The binder covers a surface of a bacterial PemK/MazF family toxin, from a type II toxin-antitoxin system, where a short strand runs between loops and helices. Exposed hydrophobic side chains there sit among several acidic ones. The binder is a nanobody (VHH) of 113 residues, numbered sequentially rather than by an antibody scheme.

Target sequence: MPVQAWRVYLIKFPLPDQPGKAITKFAVNLQEGRTIRHSPTMVCVIITTFQSAEPGKLYPTDVILTPEESGTKFGAKVLCNQIHTIDKPMIIDFKYRLSPATMREIDERLLLGVGIIKIEDLESETE

Starting design: QVQLQESGGGLVQAGGSLRLSCAASGNSYSLRYMGWYRQAPGKEREFVAAIFTGGSANYADSVKGRFTISRDNAKNTVYLQMNSLKPEDTAVYYCASGVTDYWGQGTQVTVSS

Co-folded model of the target and the binder:
Amino acid sequence: MPVQAWRVYLIKFPLPDQPGKAITKFAVNLQEGRTIRHSPTMVCVIITTFQSAEPGKLYPTDVILTPEESGTKFGAKVLCNQIHTIDKPMIIDFKYRLSPATMREIDERLLLGVGIIKIEDLESETE
Amino acid sequence: QVQLQESGGGLVQAGGSLRLSCAASGNSYSLRYMGWYRQAPGKEREFVAAIFTGGSANYADSVKGRFTISRDNAKNTVYLQMNSLKPEDTAVYYCASGVTDYWGQGTQVTVSS
């Protein structure tokens, strides 16, 4: 399946202790251009759909998706501290595309999630 | 930094209405998901309502149909319209940024029977 930047996919995420079994997760492809086109894998971050009106604990590495962006009842969050590599055959379906603004937020929180920048760098007022 | 100022609290009779306001400042990430929590004496803080930049809103079951959250993005202000108030709605109401754990100082709402 061709994988494209800024796209959210439904994936089979393997259970490490149950060979041949997987759970379904939404994921955002993080790669662009030649890197993704020629790779047998996709590097991605996981999305968790909110299960109720209250989203639970949110971390500075999370990016919130609105109900409209995610097509969900209560919204969703992108877990930018949960980076994974999956084999492309584990991709079930394309779901939707994120806006450039949302992808810039994800890029920023990825840098925080891998420790390249600190939370103080993000709390300054900038336009 | 996120700055949050609540206003509009007060004393109201059961069945009455009150409108809370939260003036906010901060970056777009911090203001993307704004909301209200409340805490009654001796109880844990509980979720009331929250609203996304785009206007979609989530509500606790205990306030659905009675409370309406809204926002004015031009003024960075979030509102909570509280109708059909009950004594159990008595609490300090806090405005919050959902992603940054920043809170206002709170505004007291007291509903007399």

All structures and binding outcomes here come from computational prediction, not from measurement. Each round mutates the current lead, initially the starting design, and is compared with it.

## Round 1: Tyr29Glu

In the binder's CDR1, Tyr29 hydrogen bonds to the backbone of target Pro60 and Asp62 and rests against Val63 and Arg109. Tyr29Glu appears to impair predicted binding severely. No reliable pose emerges, perhaps because glutamate cannot reproduce those bonds and adds charge to an acidic surface.

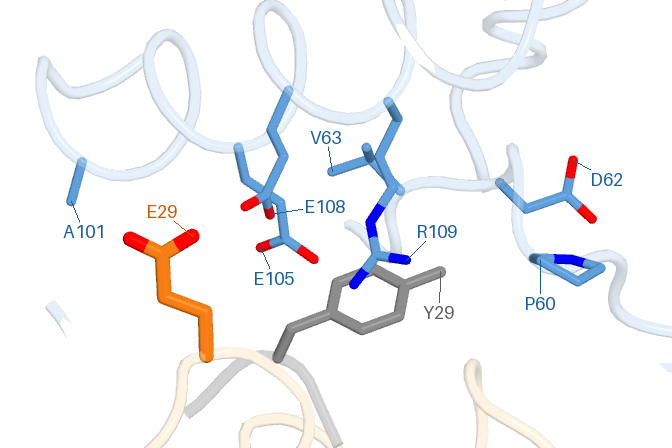
Tyr29Glu near target Pro60, Asp62, Val63 and Arg109, with the old side chain gray, the new one orange and target residues blue. Dashes in these pictures mark polar contacts in a single prediction; some don't hold up in repeat predictions, and the text doesn't count them.

## Round 2: Arg32Pro

Binder Arg32, also in CDR1, forms salt bridges with target Glu69 and Glu105 and a hydrogen bond to the Ile64 backbone. The bottom line on Arg32Pro is much poorer predicted binding. The variant cannot be placed with confidence. Proline offers neither a charge nor a hydrogen bond donor, which probably explains the loss.

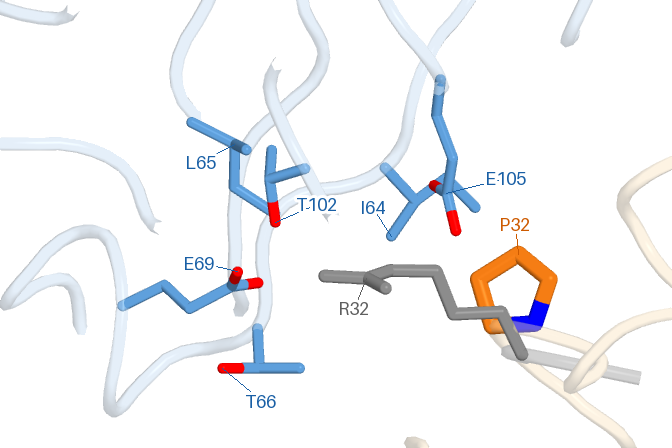
Arg32Pro laid onto the earlier pose, near target Ile64, Glu69 and Glu105.

## Round 3: Tyr29Leu

This mutation replaces the binder tyrosine that bonds to the backbone of target Pro60 and Asp62. With Tyr29Leu, the design is predicted to be a poorer binder than the current lead. Its pose is uncertain. Leucine keeps hydrophobic bulk but lacks the tyrosine's reach and hydroxyl, so bulk alone seems insufficient.

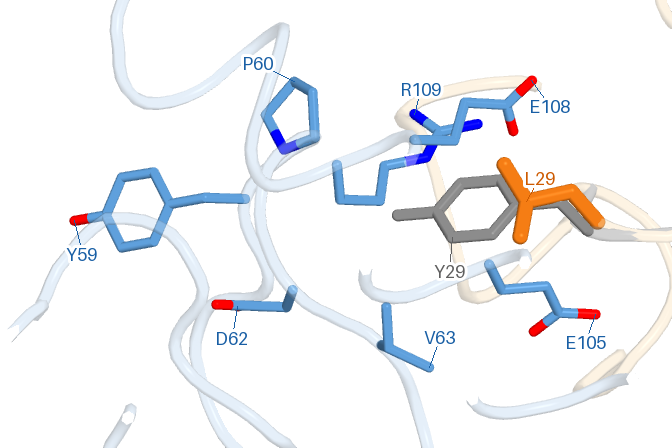
Tyr29Leu laid onto the earlier pose, near target Pro60, Asp62 and Val63.

## Round 4: Ser56Lys

In CDR2, binder Ser56 lies against target Pro67 and hydrogen bonds to Glu68. Ser56Lys appears to weaken predicted binding greatly, leaving no dependable pose. Although lysine could in principle pair with Glu68, this close approach may suit a short polar side chain better.

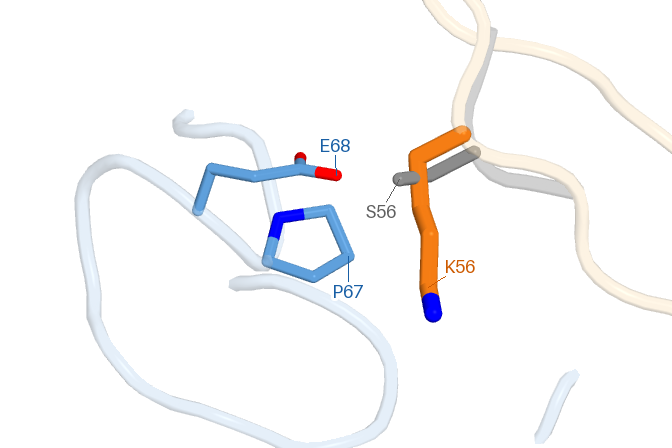
Ser56Lys beside target Pro67 and Glu68.

## Round 5: Tyr33Met

Binder Tyr33, in CDR1, makes hydrophobic contact with target Pro55 and Ile64. For Tyr33Met, the bottom line is improved predicted binding, and the variant becomes the current lead.

Methionine keeps both contacts, and binder Arg32 now also lies against target Glu105. However, binder Tyr29 loses its bonds to the Pro60 and Asp62 backbone, and binder Asn58 its bond to the Ala53 backbone. The flexible side chain may fit this patch more easily, but the contacts alone do not explain the gain.

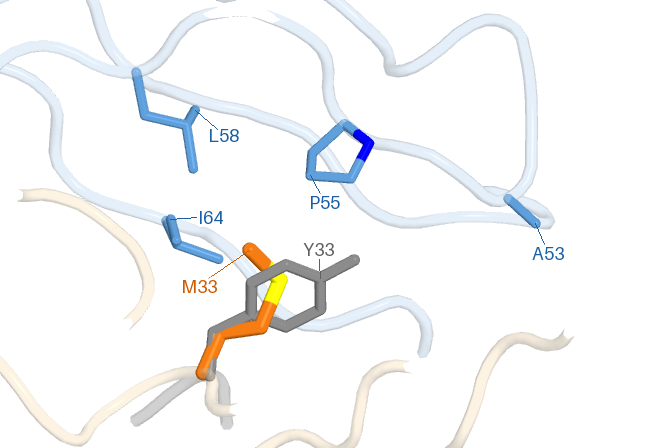
Tyr33Met near target Pro55, Leu58 and Ile64.

## Round 6: Arg32Pro/Asn58Thr/Asp101Thr

Binder Arg32 bridges target Glu69 and Glu105. In CDR2, Asn58 contacts target Ala53 and Phe74 and bonds to the Phe74 backbone, while Asp101 in CDR3 pairs with target Lys57. The triple mutant is predicted to be a far poorer binder than the current lead and has no convincing pose. Arg32Pro could suffice, given round 2, but the other mutations cannot be judged separately.

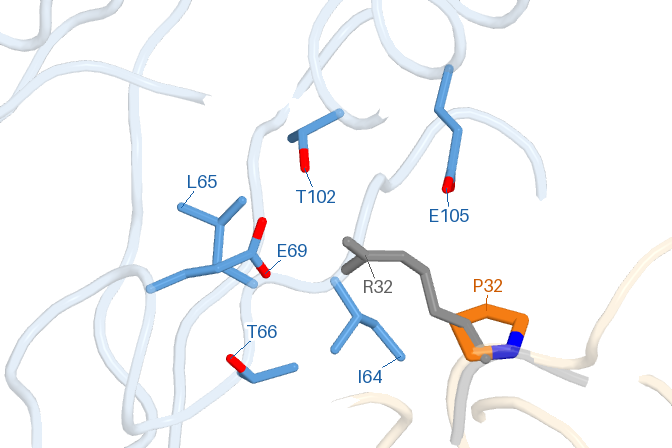
Arg32Pro laid onto the earlier pose, near target Thr66, Glu69 and Glu105.

## Round 7: Arg32Tyr

Binder Arg32 engages the target's Ile64 backbone along with Glu69 and Glu105. Arg32Tyr appears to impair modelled binding heavily, and the placement becomes unreliable. Tyrosine can donate a hydrogen bond, but a neutral ring presumably cannot replace a cation between two carboxylates.

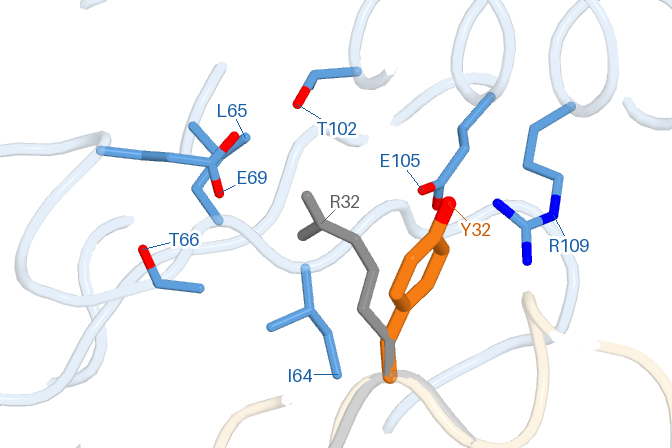
Arg32Tyr laid onto the earlier pose, near target Ile64, Glu69, Glu105 and Arg109.

## Round 8: Arg32Gly

This mutation removes the binder side chain that pairs with target Glu69 and Glu105. The bottom line on Arg32Gly is far weaker predicted binding, with no settled pose. Since glycine adds no bulk, lost interactions are a likelier cause than crowding.

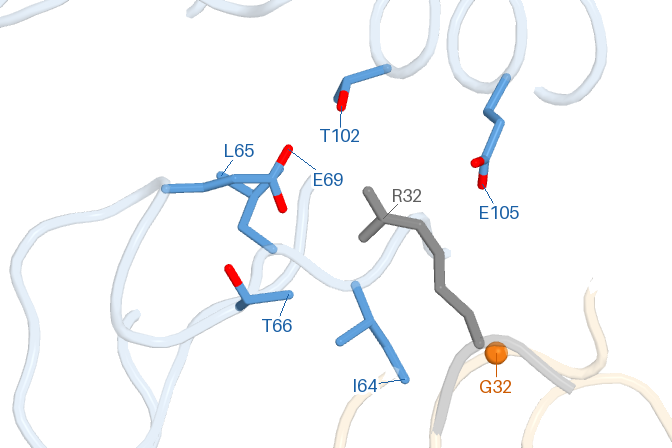
Arg32Gly laid onto the earlier pose, near target Ile64, Glu69 and Glu105.

## Round 9: Tyr29Glu

In the current lead, which carries Met33, binder Tyr29 lies against target Arg109 and Leu122, and its backbone bonds to Arg109. With Tyr29Glu, predicted binding is about on par with the lead, which is retained.

The glutamate contacts target Glu105, close to the like charges of Glu105 and Glu108, and binder Arg32 no longer rests against Glu105. The contrast with round 1 suggests that tyrosine contributes less when it is not bonded to Pro60 and Asp62.

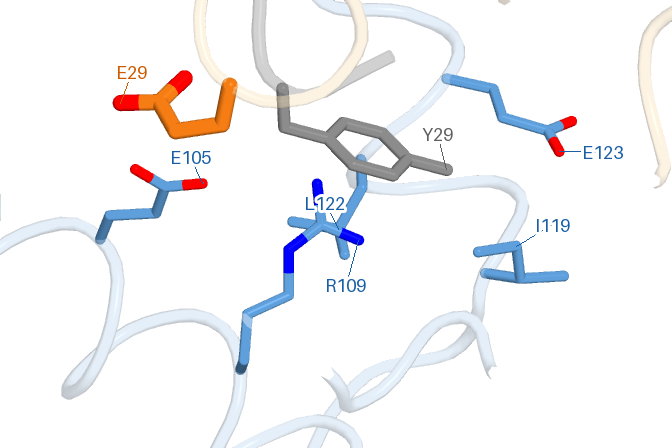
Tyr29Glu near target Glu105, Arg109 and Leu122.

## Round 10: Arg32His

Binder Arg32 reaches both target Glu69 and Glu105. Arg32His appears to reduce predicted binding sharply, and no trustworthy pose results. Histidine is shorter and mostly uncharged at neutral pH, so it probably cannot sustain the salt bridges.

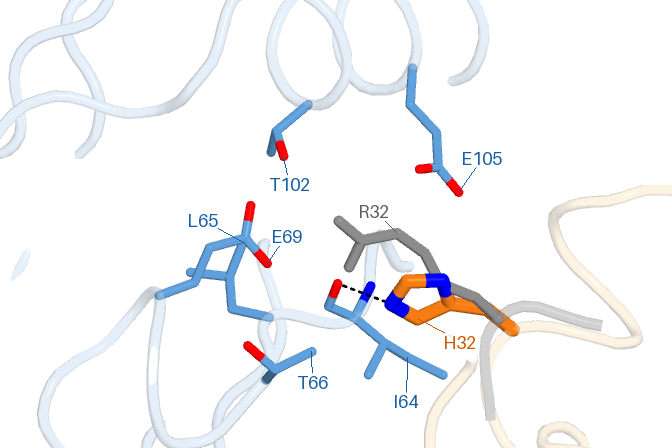
Arg32His near target Ile64, Glu69 and Glu105.

## Round 11: Phe52Gly

In CDR2, binder Phe52 covers target Ile64, Thr66 and Pro67. For Phe52Gly, the bottom line is much poorer computed binding. The binder's position is unresolved, plausibly because removing the ring leaves this largely nonpolar patch uncovered.

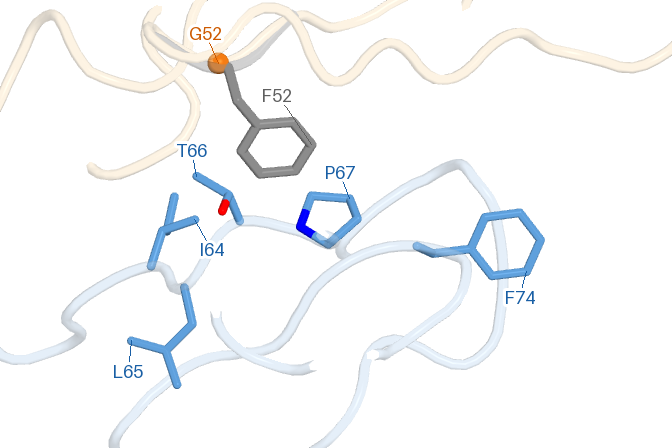
Phe52Gly laid onto the earlier pose, near target Ile64, Thr66 and Pro67.

## Round 12: Arg32Leu

Besides forming its salt bridges, binder Arg32 lies along target Glu105. With Arg32Leu, the design is expected to bind far more weakly than the current lead. The model finds no firm pose. Leucine can mimic arginine's aliphatic stem but not its charged tip, which seems to be the important part.

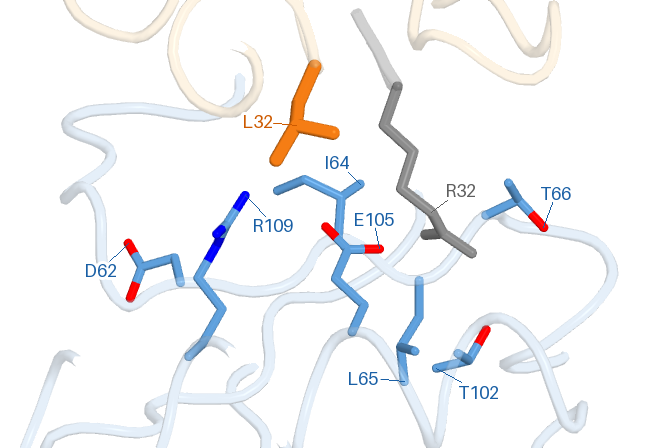
Arg32Leu near target Ile64, Thr66 and Glu105.

## Round 13: Arg32Lys

Binder Arg32 bonds to the target's Ile64 backbone and pairs with Glu69 and Glu105. Arg32Lys appears to improve predicted binding and joins Met33 in the current lead.

Lysine keeps that bond and both salt bridges, adds a hydrogen bond to target Thr102, and fits against Ile64 and Thr66. Binder Tyr29 also regains its contact with Val63 and its bonds to the Pro60 and Asp62 backbone. The compact ammonium group may fit among these acceptors better than a broad guanidinium.

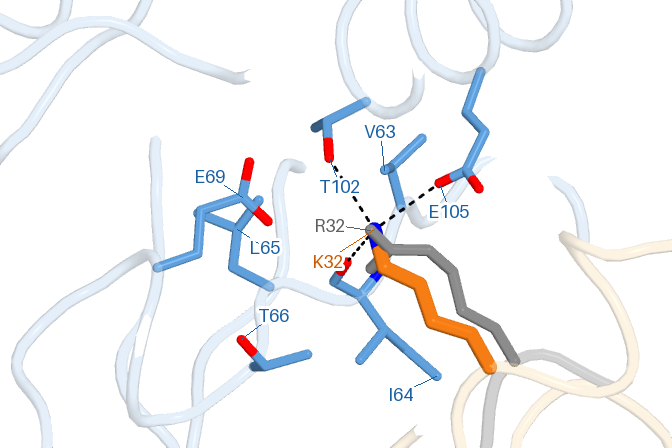
Arg32Lys among target Ile64, Thr66, Glu69, Thr102 and Glu105.

## Round 14: Ser28Asp/Tyr29Gly/Val99Ser

In CDR1, binder Ser28 only grazes target Glu105 and Glu127, while Tyr29 bonds to Pro60 and Asp62 and contacts Val63, Glu105 and Arg109. In CDR3, Val99 rests on target Ile64. The bottom line on this combination is poorer predicted binding.

Binder Asp28 gains a salt bridge with target Arg109, but Gly29 and Ser99 make only marginal contact. The lost bonds and packing probably outweigh the new ion pair, though no single mutation can be blamed.

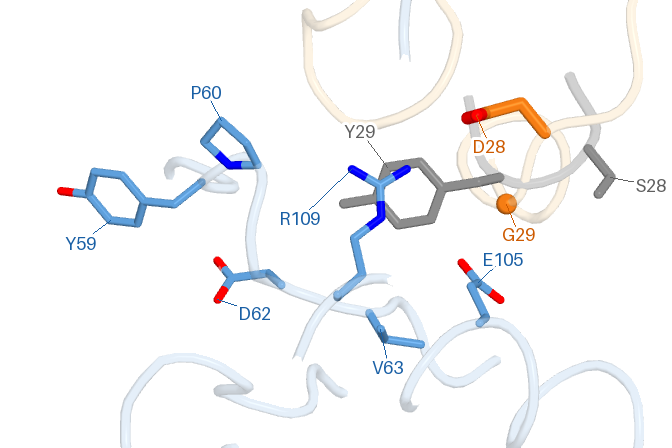
Tyr29Gly and Ser28Asp near target Pro60, Asp62, Val63 and Arg109.

## Round 15: Ser28Thr/Gly98Pro/Val99Ala

Binder Ser28 skims target Glu105 and Glu127. In CDR3, Gly98 brushes target Leu58 and Val99 contacts Ile64. With these mutations, the design is predicted to be a better binder than the current lead, and all three are carried forward.

The new residues make only light contact: Thr28 with target Glu105, Pro98 with Leu58, and Ala99 with Leu58, Tyr59 and Ile64. These contacts do not explain the gain. Proline might stiffen CDR3, but its effect is not isolated.

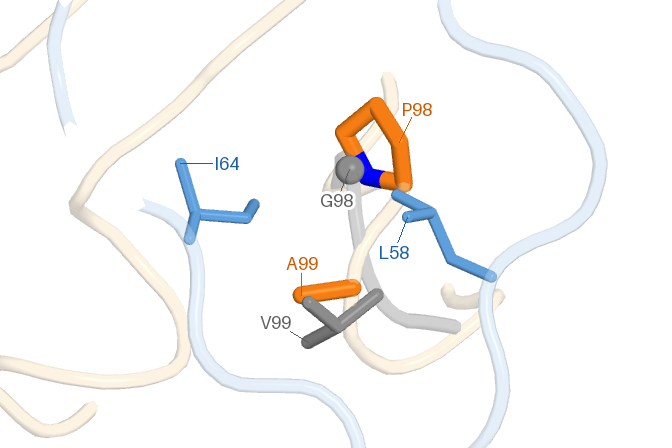
Val99Ala and Gly98Pro near target Leu58 and Ile64.

## Round 16: Phe52Val

Binder Phe52 now contacts target Phe50 as well as Ile64, Thr66 and Pro67. Phe52Val appears to impair predicted binding severely, with no credible pose. Valine is hydrophobic but, like glycine, probably too small to span this patch.

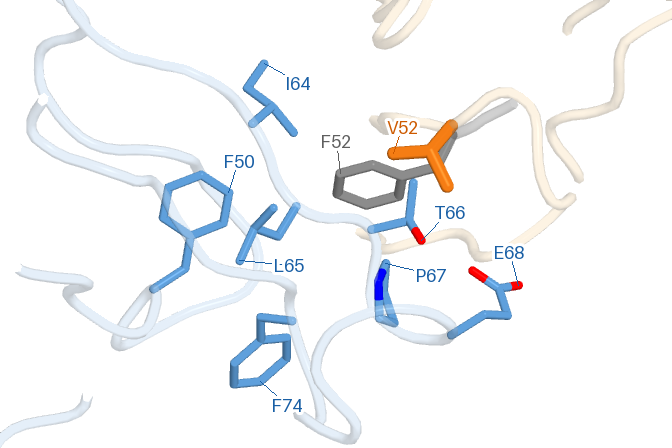
Phe52Val laid onto the earlier pose, near target Phe50, Ile64, Thr66 and Pro67.

## Round 17: Tyr29His

Binder Tyr29 bonds to the backbone of target Pro60 and Asp62 and lies against Val63, Glu105 and Arg109. For Tyr29His, the bottom line is far poorer predicted binding. Histidine makes no consistent target contact, although binder Ala99 settles against target Ile64. The smaller ring probably cannot reach the backbone groups that tyrosine engages.

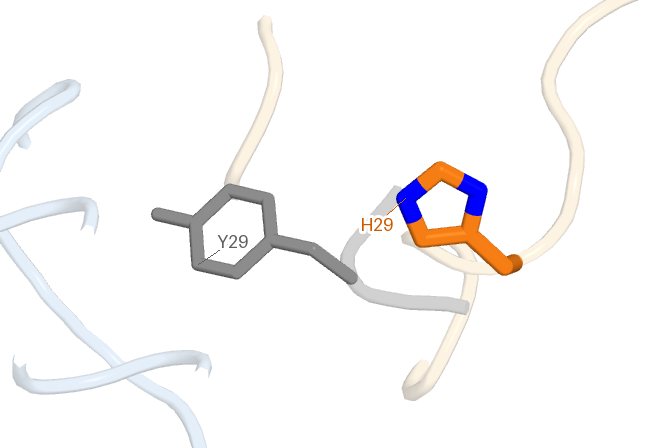
Tyr29His with the old binder laid onto the new pose, where no target residue is close enough to be drawn.

## The final design and what the predictions favor

The best design is the round 15 lead, Ser28Thr/Arg32Lys/Tyr33Met/Gly98Pro/Val99Ala. Its interface is modelled with confidence, and it is predicted to bind far better than the starting design.

Final design: QVQLQESGGGLVQAGGSLRLSCAASGNTYSLKMMGWYRQAPGKEREFVAAIFTGGSANYADSVKGRFTISRDNAKNTVYLQMNSLKPEDTAVYYCASPATDYWGQGTQVTVSS

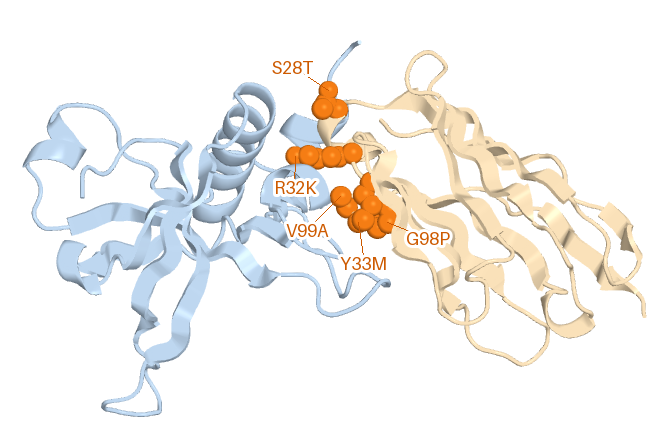
The whole final complex, with the target pale blue, the binder pale orange and the side chains that differ from the start as orange spheres.

The predictions favor an interface carried by CDR1 and CDR2 around target Ile64. Binder position 32 needs a long, positively charged side chain between target Glu69 and Glu105, preferably lysine. Position 52 favors a large hydrophobic side chain such as phenylalanine over target Phe50, Ile64, Thr66 and Pro67, and position 33 prefers methionine to tyrosine against Pro55 and Ile64. Tyrosine suits position 29, especially when it reaches the target's Pro60 and Asp62 backbone, and serine suits position 56 beside Pro67 and Glu68.

Binder Phe47, in the framework, and Asn58 extend the interface over target Ala53, Glu54 and Phe74, but neither is tested alone. Thr28, Pro98 and Ala99 are favored only as a set. The predictions argue against neutral residues at 32, small residues at 52, lysine at 56, and replacing a backbone-bonded Tyr29.